# Designing a minibinder against procollagen-lysine 5-dioxygenase

Target, procollagen-lysine 5-dioxygenase: MCVFQDEELPEACKKDPECDYYFSIDSDVALTNPDTLRILIEENKSVIAPMLSKHGKLWSNFWGALSPEGFYSRSEDYIEIVQGKRMGLWNVPYITQAYLIKGSVLRSKLSQVSLYVDQEMDPDMVFCRSIRDQGVFMFVSNRDEFGRLVASSNFNTSRLHPDMWQIFDNPVDWKEKYISANYSKIFEDDKSFVEQPCPDVYWFPAFSEKMCDHLVETMEDNGGWSGGSHKDERLAGGYENVPTVDIHMNQIGFEKEWLKFLKEYIVPVTEKLYPGYYPKAQAIMNFVVRYRPDEQPSLRPHHDSSTFTINIALNSKGTDYEGGGCRFLRYDCKVESPRKGWSFMHPGRLTHYHEGLPTTRGTRYIMVSFVDP

Starting binder and first template: MTVMTAMLKSDVETHKRMVRDLNRDLGTSIEILQVQRPANTDRAAVVSDLEPEEYEIYLEGLERYGIPVKVLEVV

A model of the two together, with the target as the first chain:
């Protein structure tokens, strides 16, 4: 079985009698099913596409109807198909972005067709019309979950690490790349991956090392670190205002993605560790802090203005900095050796008065969220 | 929501500029998902993704920028 892929034109498959299939896939497609090609081949259709949609949207890689004026539009069953309420193989007038074509069909009914040749800006319309004009039927399958369309507004190639923004559109790959490989072990019956270094302070794996690195690199690429002396008006309300050298998630356009991370990955941990507390993933303060001896090396004792605070170490003591850590004064309890990618979770208020211990050498980065359901 | 609007092919670039200006000036998140240009007409269809609260802003923008449209679909 010989399958030609997108970076070759279908003409290569037309010329090779041993080419059994042509598979086209655009750069804005994220496949999550390793069996996609096998499943499509087994459907035994001349032209077939996996159904792909934009996360949380009624936007997909197919249209179900065609107007007399030549505009593609939704069929009556479009919404049910996209939402998965009706499953099957669907004969459609338009597919785009990913599809499989039999090599035998390319060499027969489509042999004389210039599939993409037109002066217009939409070669996919030319493709679909040419196939229909030859009497070849096109199908889209939603019998299986195949993948997603990557939203162009969430994938910005000018960003240093654009994959960080893909938690909505590409959640499986995002998790594998950016969540600790040990995250699921937090929920196992033994407590080997949740430590309690101080009363009501829990320590657990949250980020992969890659997430830590990409977040720090993104923040340093953005720049515009606060001067450590500004008053944060969002902390007004009777709690201590302790300024830091920081960059907030909304300054890099990452706040929606961060709130999704809190909902998917922090809320389940909070529910496990603090029974009776059910956070709604509300967080008004989400920022990366930078500590240096020649900037702000430490943070004076304070309470946080949160119900719970998470604090994720983004780099490594010994390698990247010396000193650092956190002391909870009420309990005379220190955590002096933070672990890259591990999160502290602690109550923000009265019982958890704490200080940031001095960074004596190098640069220390932490990610902080004030969770206030 | 998805809104599909038919307009002159010559208005497509003005529509793109309008969307950029609305997003910049009013903080909307309107995205053009597709432009359809059939061969035998001077008309194009533009498919836009927007939040429901942005729909009135979008329609007012079309009027302000002088883009006469026919709304083909709202979903």

All structures and effects on binding described here were computed, and none was tested experimentally.

## E31L/Q36L/R37W/E73D

Following E31L/Q36L/R37W/E73D, the complex was predicted to be far less stable, and the template was kept. Binder Q36, on strand 2, had hydrogen-bonded to the backbone of target Y72, which a leucine side chain cannot do. That loss may have mattered, but the mutant could not be placed reliably, leaving its contacts unknown.

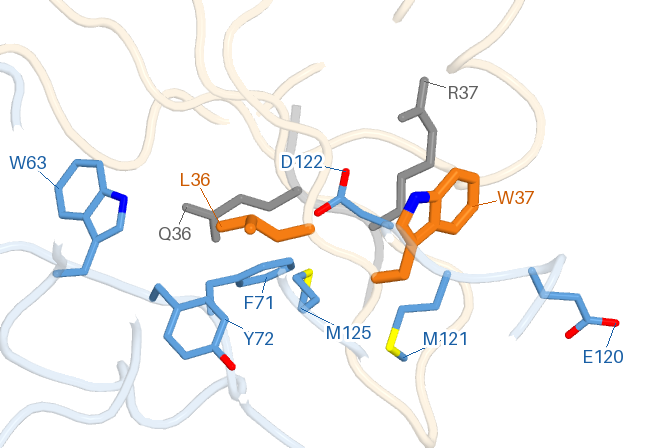
Q36L and R37W near target Y72, E120 and M125, with old side chains gray, new ones orange and target residues blue. In every panel, a dashed line is a polar contact in that particular model; some don't hold up in repeat predictions, and the text doesn't count them.

## E31L/L33Y/P38S/V75D

Given E31L/L33Y/P38S/V75D, the binder was expected to bind about as well, so the template stood. On strand 2, L31 gave up a salt bridge to target K54, while Y33 gained packing against that lysine. Loop residue S38 lost proline's fit against target G70 and F71, and terminal D75 paired with target R74. Gains and losses may have canceled.

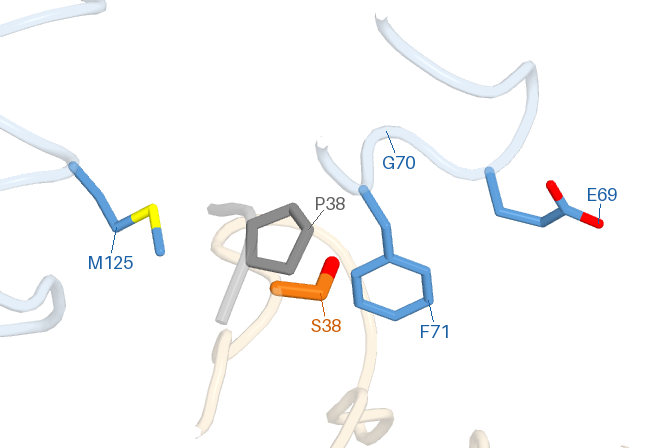
P38S beside target G70 and F71.

## E31K/L33Y/P38A/D49F

Carrying E31K/L33Y/P38A/D49F, the binder was predicted to engage the target less readily and was set aside. K31 and F49 lost the salt bridges to target K54 and K57, respectively, and A38 only grazed the target. Removing acidic partners from these lysines plausibly outweighed the added packing of binder Y33.

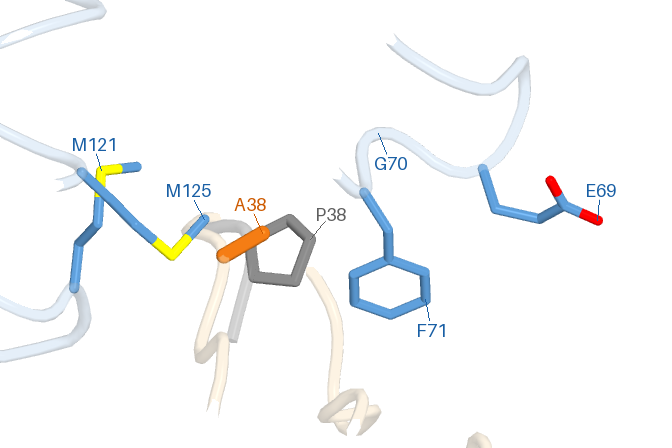
P38A near target G70, F71 and M125.

## T2E/E13K

For the T2E/E13K mutant, computed binding was on par with the template, which remained in place. On strand 1, E2 replaced threonine's packing against target R74 with a salt bridge and hydrogen-bonded to the backbone of target W59. Binder P38 and V75 lost some packing, perhaps offsetting this. Helical position 13 made no lasting target contact with either charge.

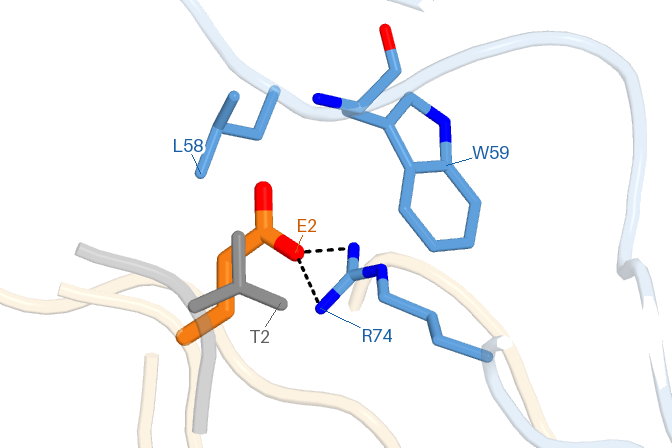
T2E beside target L58, W59 and R74.

## M4L/R37P

Consider M4L/R37P. Predicted affinity fell far below the template's, and the pair was dropped. Binder L4 gained packing against target W63, while P37, like the arginine before it, only brushed target E120 and M121. Neighboring binder P38 no longer rested on target G70. Proline may have constrained the loop unfavorably, but the contacts did not explain so large a decline.

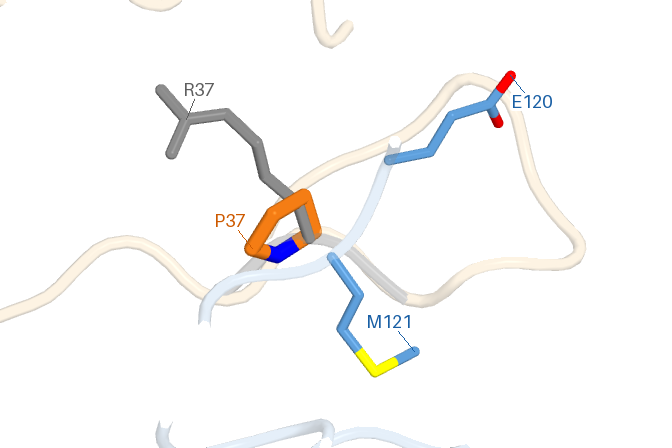
R37P near target E120 and M121.

## L33M/Q34G/R37K/P38S

With L33M/Q34G/R37K/P38S, modeled binding dropped sharply, and the template was retained. Binder Q34, on strand 2, had lain against target W59 and hydrogen-bonded to target W63 and Y94. Glycine, which has no side chain and generally destabilizes strands, surrendered those interactions and was a likely cause. Binder S38 also lost packing, whereas M33 still met target W59 and K37 reached target E120.

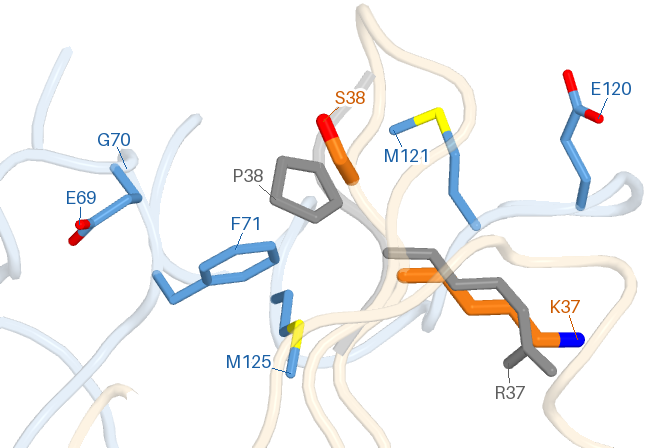
R37K and P38S near target G70, F71 and E120.

## M4V/Q36I

After M4V/Q36I, the computed complex was much less stable, and neither substitution was kept. No dependable binding arrangement emerged. Binder M4 had barely engaged the target, so suspicion fell on position 36, where isoleucine, like leucine earlier, could not supply glutamine's hydrogen bond to target Y72.

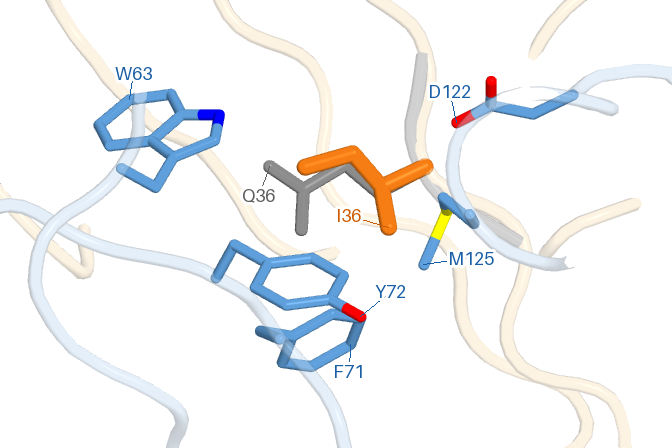
Q36I near target Y72 and M125, with the mutant laid onto the earlier design's pose.

## L33Y/V75W

Given L33Y/V75W, the binder was expected to bind better, and it became the template. Y33 kept leucine's contact with target W59 and added K54. At the end of strand 4, valine had leaned on target R74; tryptophan also covered target L58 and W63 and hydrogen-bonded to the L58 backbone. Its broad ring and NH donor apparently suited this patch, although neither substitution was tested alone.

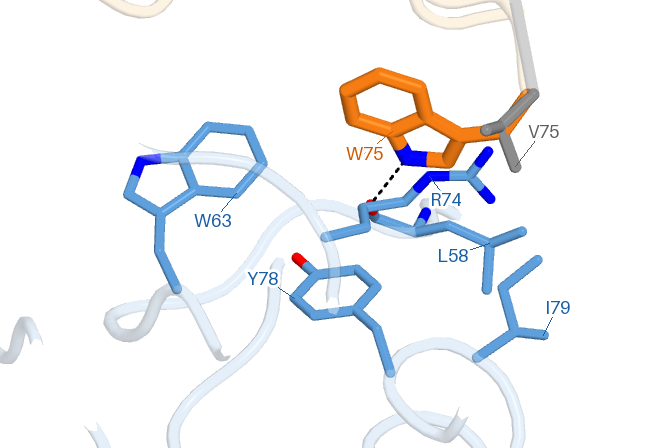
V75W among target L58, W63 and R74.

## E31Q/V35R

Bearing E31Q/V35R, the binder was predicted to bind less readily than the new template and was discarded. In that template, binder E31 hydrogen-bonded to target S152 and the S153 backbone, but Q31 merely skimmed this region. Binder R35, like valine, hardly met target D122, so its charge earned no compensating salt bridge.

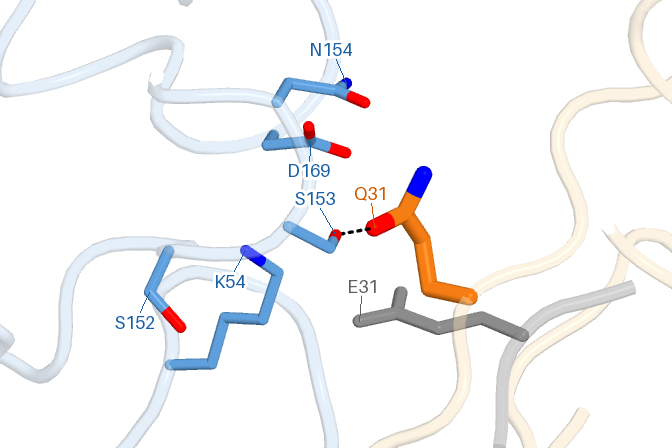
E31Q near target S152, S153 and N154.

## A6F/E31H/Q34E/R43V

For the A6F/E31H/Q34E/R43V mutant, predicted binding was far weaker, leaving the template unchanged. Its position on the target was too uncertain to assign contacts. Binder A6 and R43 had only grazed target F71, whereas E31 and Q34 had made hydrogen bonds. Possibly E34, lacking glutamine's donor group, was also repelled by nearby target D124.

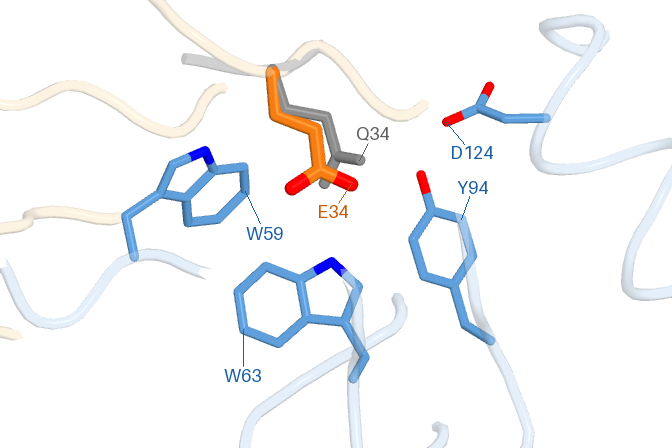
Q34E near target W63, Y94 and D124, with the mutant laid onto the earlier design's pose.

## V19I/Q34H/V35I/E73D

Consider V19I/Q34H/V35I/E73D. Predicted affinity rose, and this mutant became the template. Binder H34 preserved glutamine's contacts, added packing against target W63 and Y94, and hydrogen-bonded to target D124. A ring able to donate and accept hydrogen bonds seemed well matched to this aromatic yet polar site.

The credit could have been shared. Binder D73 kept the salt bridge to target R74, I35 lightly touched target F155, and helical I19 made no steady contact. Elsewhere, binder W75 gained packing against target W59 and I79, as did Q36 against target F71.

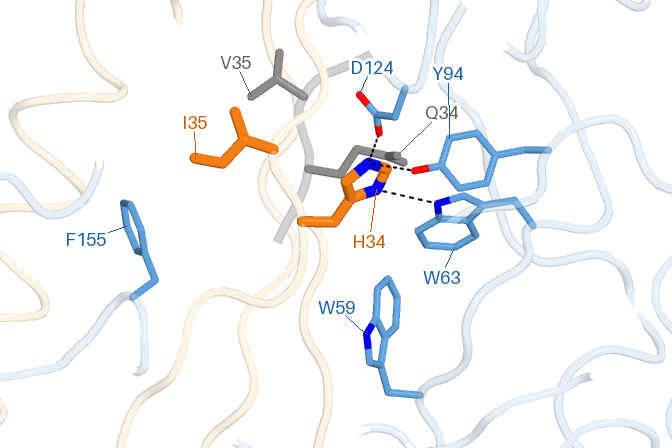
Q34H and V35I with target W63, Y94, D124 and F155.

## Y33L/H34Q/E51D/W75V

With Y33L/H34Q/E51D/W75V, modeled binding fell steeply, and the template stood. Restoring the starting residues at binder positions 33, 34 and 75 removed much ring packing, along with the hydrogen bonds to target D124 and L58. Loop residue D51 also lost glutamate's salt bridge to target K57, perhaps because aspartate was too short.

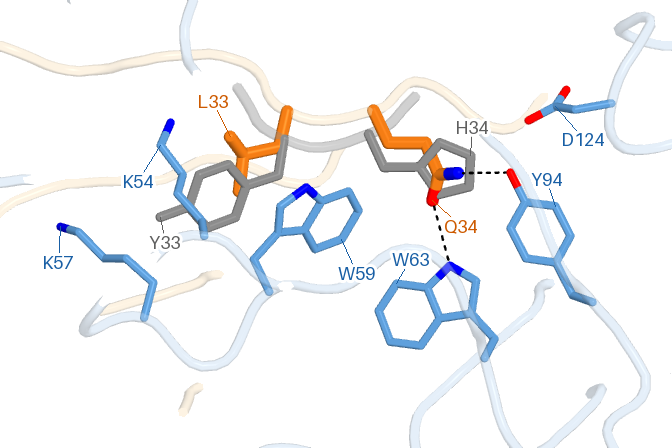
H34Q and Y33L near target K54, W59, Y94 and D124.

## I19K/E31M/A39I/D73E

Following I19K/E31M/A39I/D73E, the predicted complex was far less stable, and the mutant was rejected. Binder M31 lost the salt bridge that E31 made to target K54 in this template, and W75 lost its packing against target W59 and I79. These losses apparently outweighed the new contact between binder I39 and target M121. Binder E73 still paired with target R74, while K19 stayed off the interface.

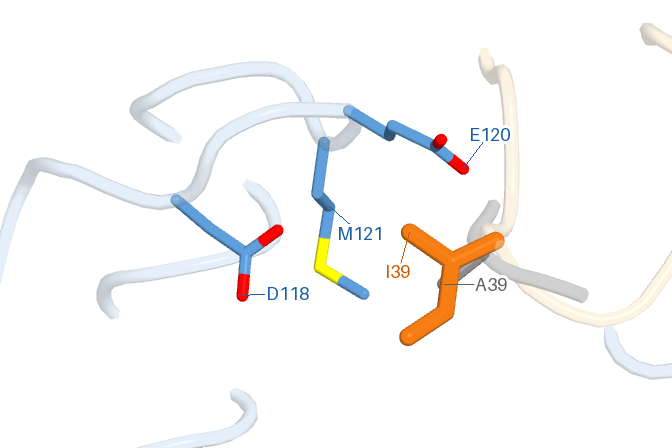
A39I near target E120 and M121, with the old binder laid onto the new pose.

## V47L/W75V

Given V47L/W75V, the binder was expected to bind far worse, so the template was kept. On strand 3, L47 met target W59 and W63 as valine had. Binder V75, however, retained only target R74 as a partner, and binder D49 and E51 loosened their hold on target K57. Losing tryptophan was the likelier cause, though the bulkier leucine may have contributed.

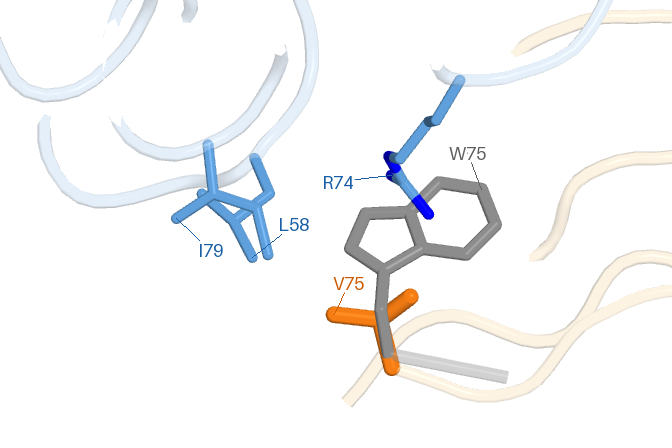
W75V near target L58, R74 and I79, with the old binder laid onto the new pose.

## R20K/Y33L/H34Q/W75V

Carrying R20K/Y33L/H34Q/W75V, the binder was predicted to bind less readily and was not adopted. Helical K20 lost only arginine's faint contact with target T157 and S158, so the missing rings probably mattered more. The decline was milder than when the same reversions accompanied E51D. The contacts did not explain why, since binder position 51 lost its salt bridge in both mutants.

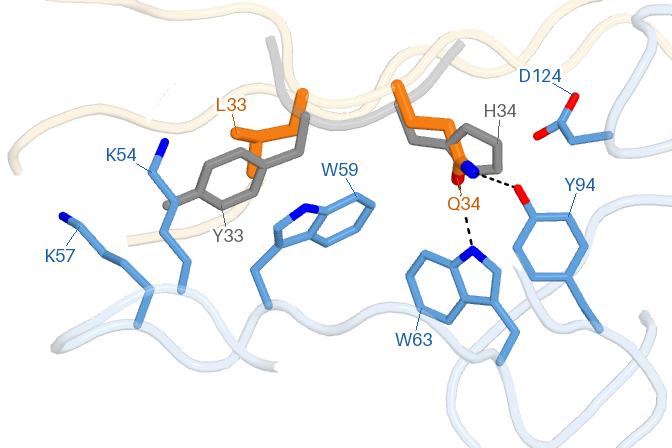
H34Q and Y33L beside target K54, W59, W63 and D124.

## The final design and what the target favored

The best design, predicted to bind far better than the start, combined L33Y/V75W with V19I/Q34H/V35I/E73D.

Final sequence: MTVMTAMLKSDVETHKRMIRDLNRDLGTSIEIYHIQRPANTDRAAVVSDLEPEEYEIYLEGLERYGIPVKVLDVW

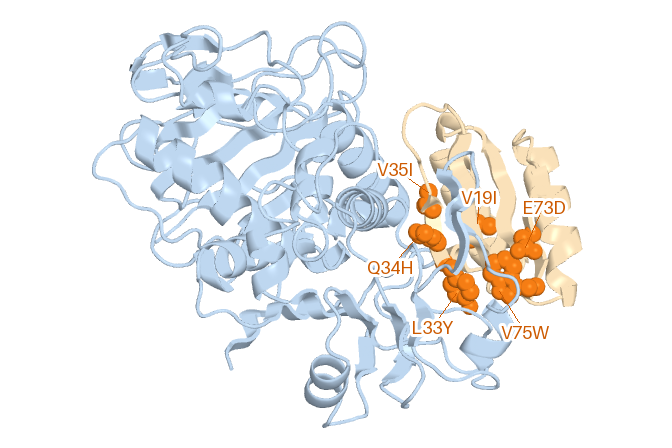
The final complex, with the target pale blue, the binder pale orange and side chains differing from the start as orange spheres.

The predictions favored an interface built on binder strand 2 and the end of strand 4, with rings at key positions: tyrosine at 33 against target K54 and W59, histidine at 34 among target W59, W63, Y94 and D124, and tryptophan at 75 across target L58, W63 and I79. Binder Q36 supplied a hydrogen bond to the target backbone. Nonpolar binder P38, A45 and L72 covered target F71, while V47 met the target's tryptophans. Acidic side chains at binder positions 31, 49, 51 and 73 complemented target K54, K57 and R74.

The predictions disfavored mutants with glycine or glutamate at binder position 34, aliphatic residues at 36, replacements for R37 or a return to valine at 75, and usually those lacking E31. Because substitutions always came in groups, each of these preferences remained an inference.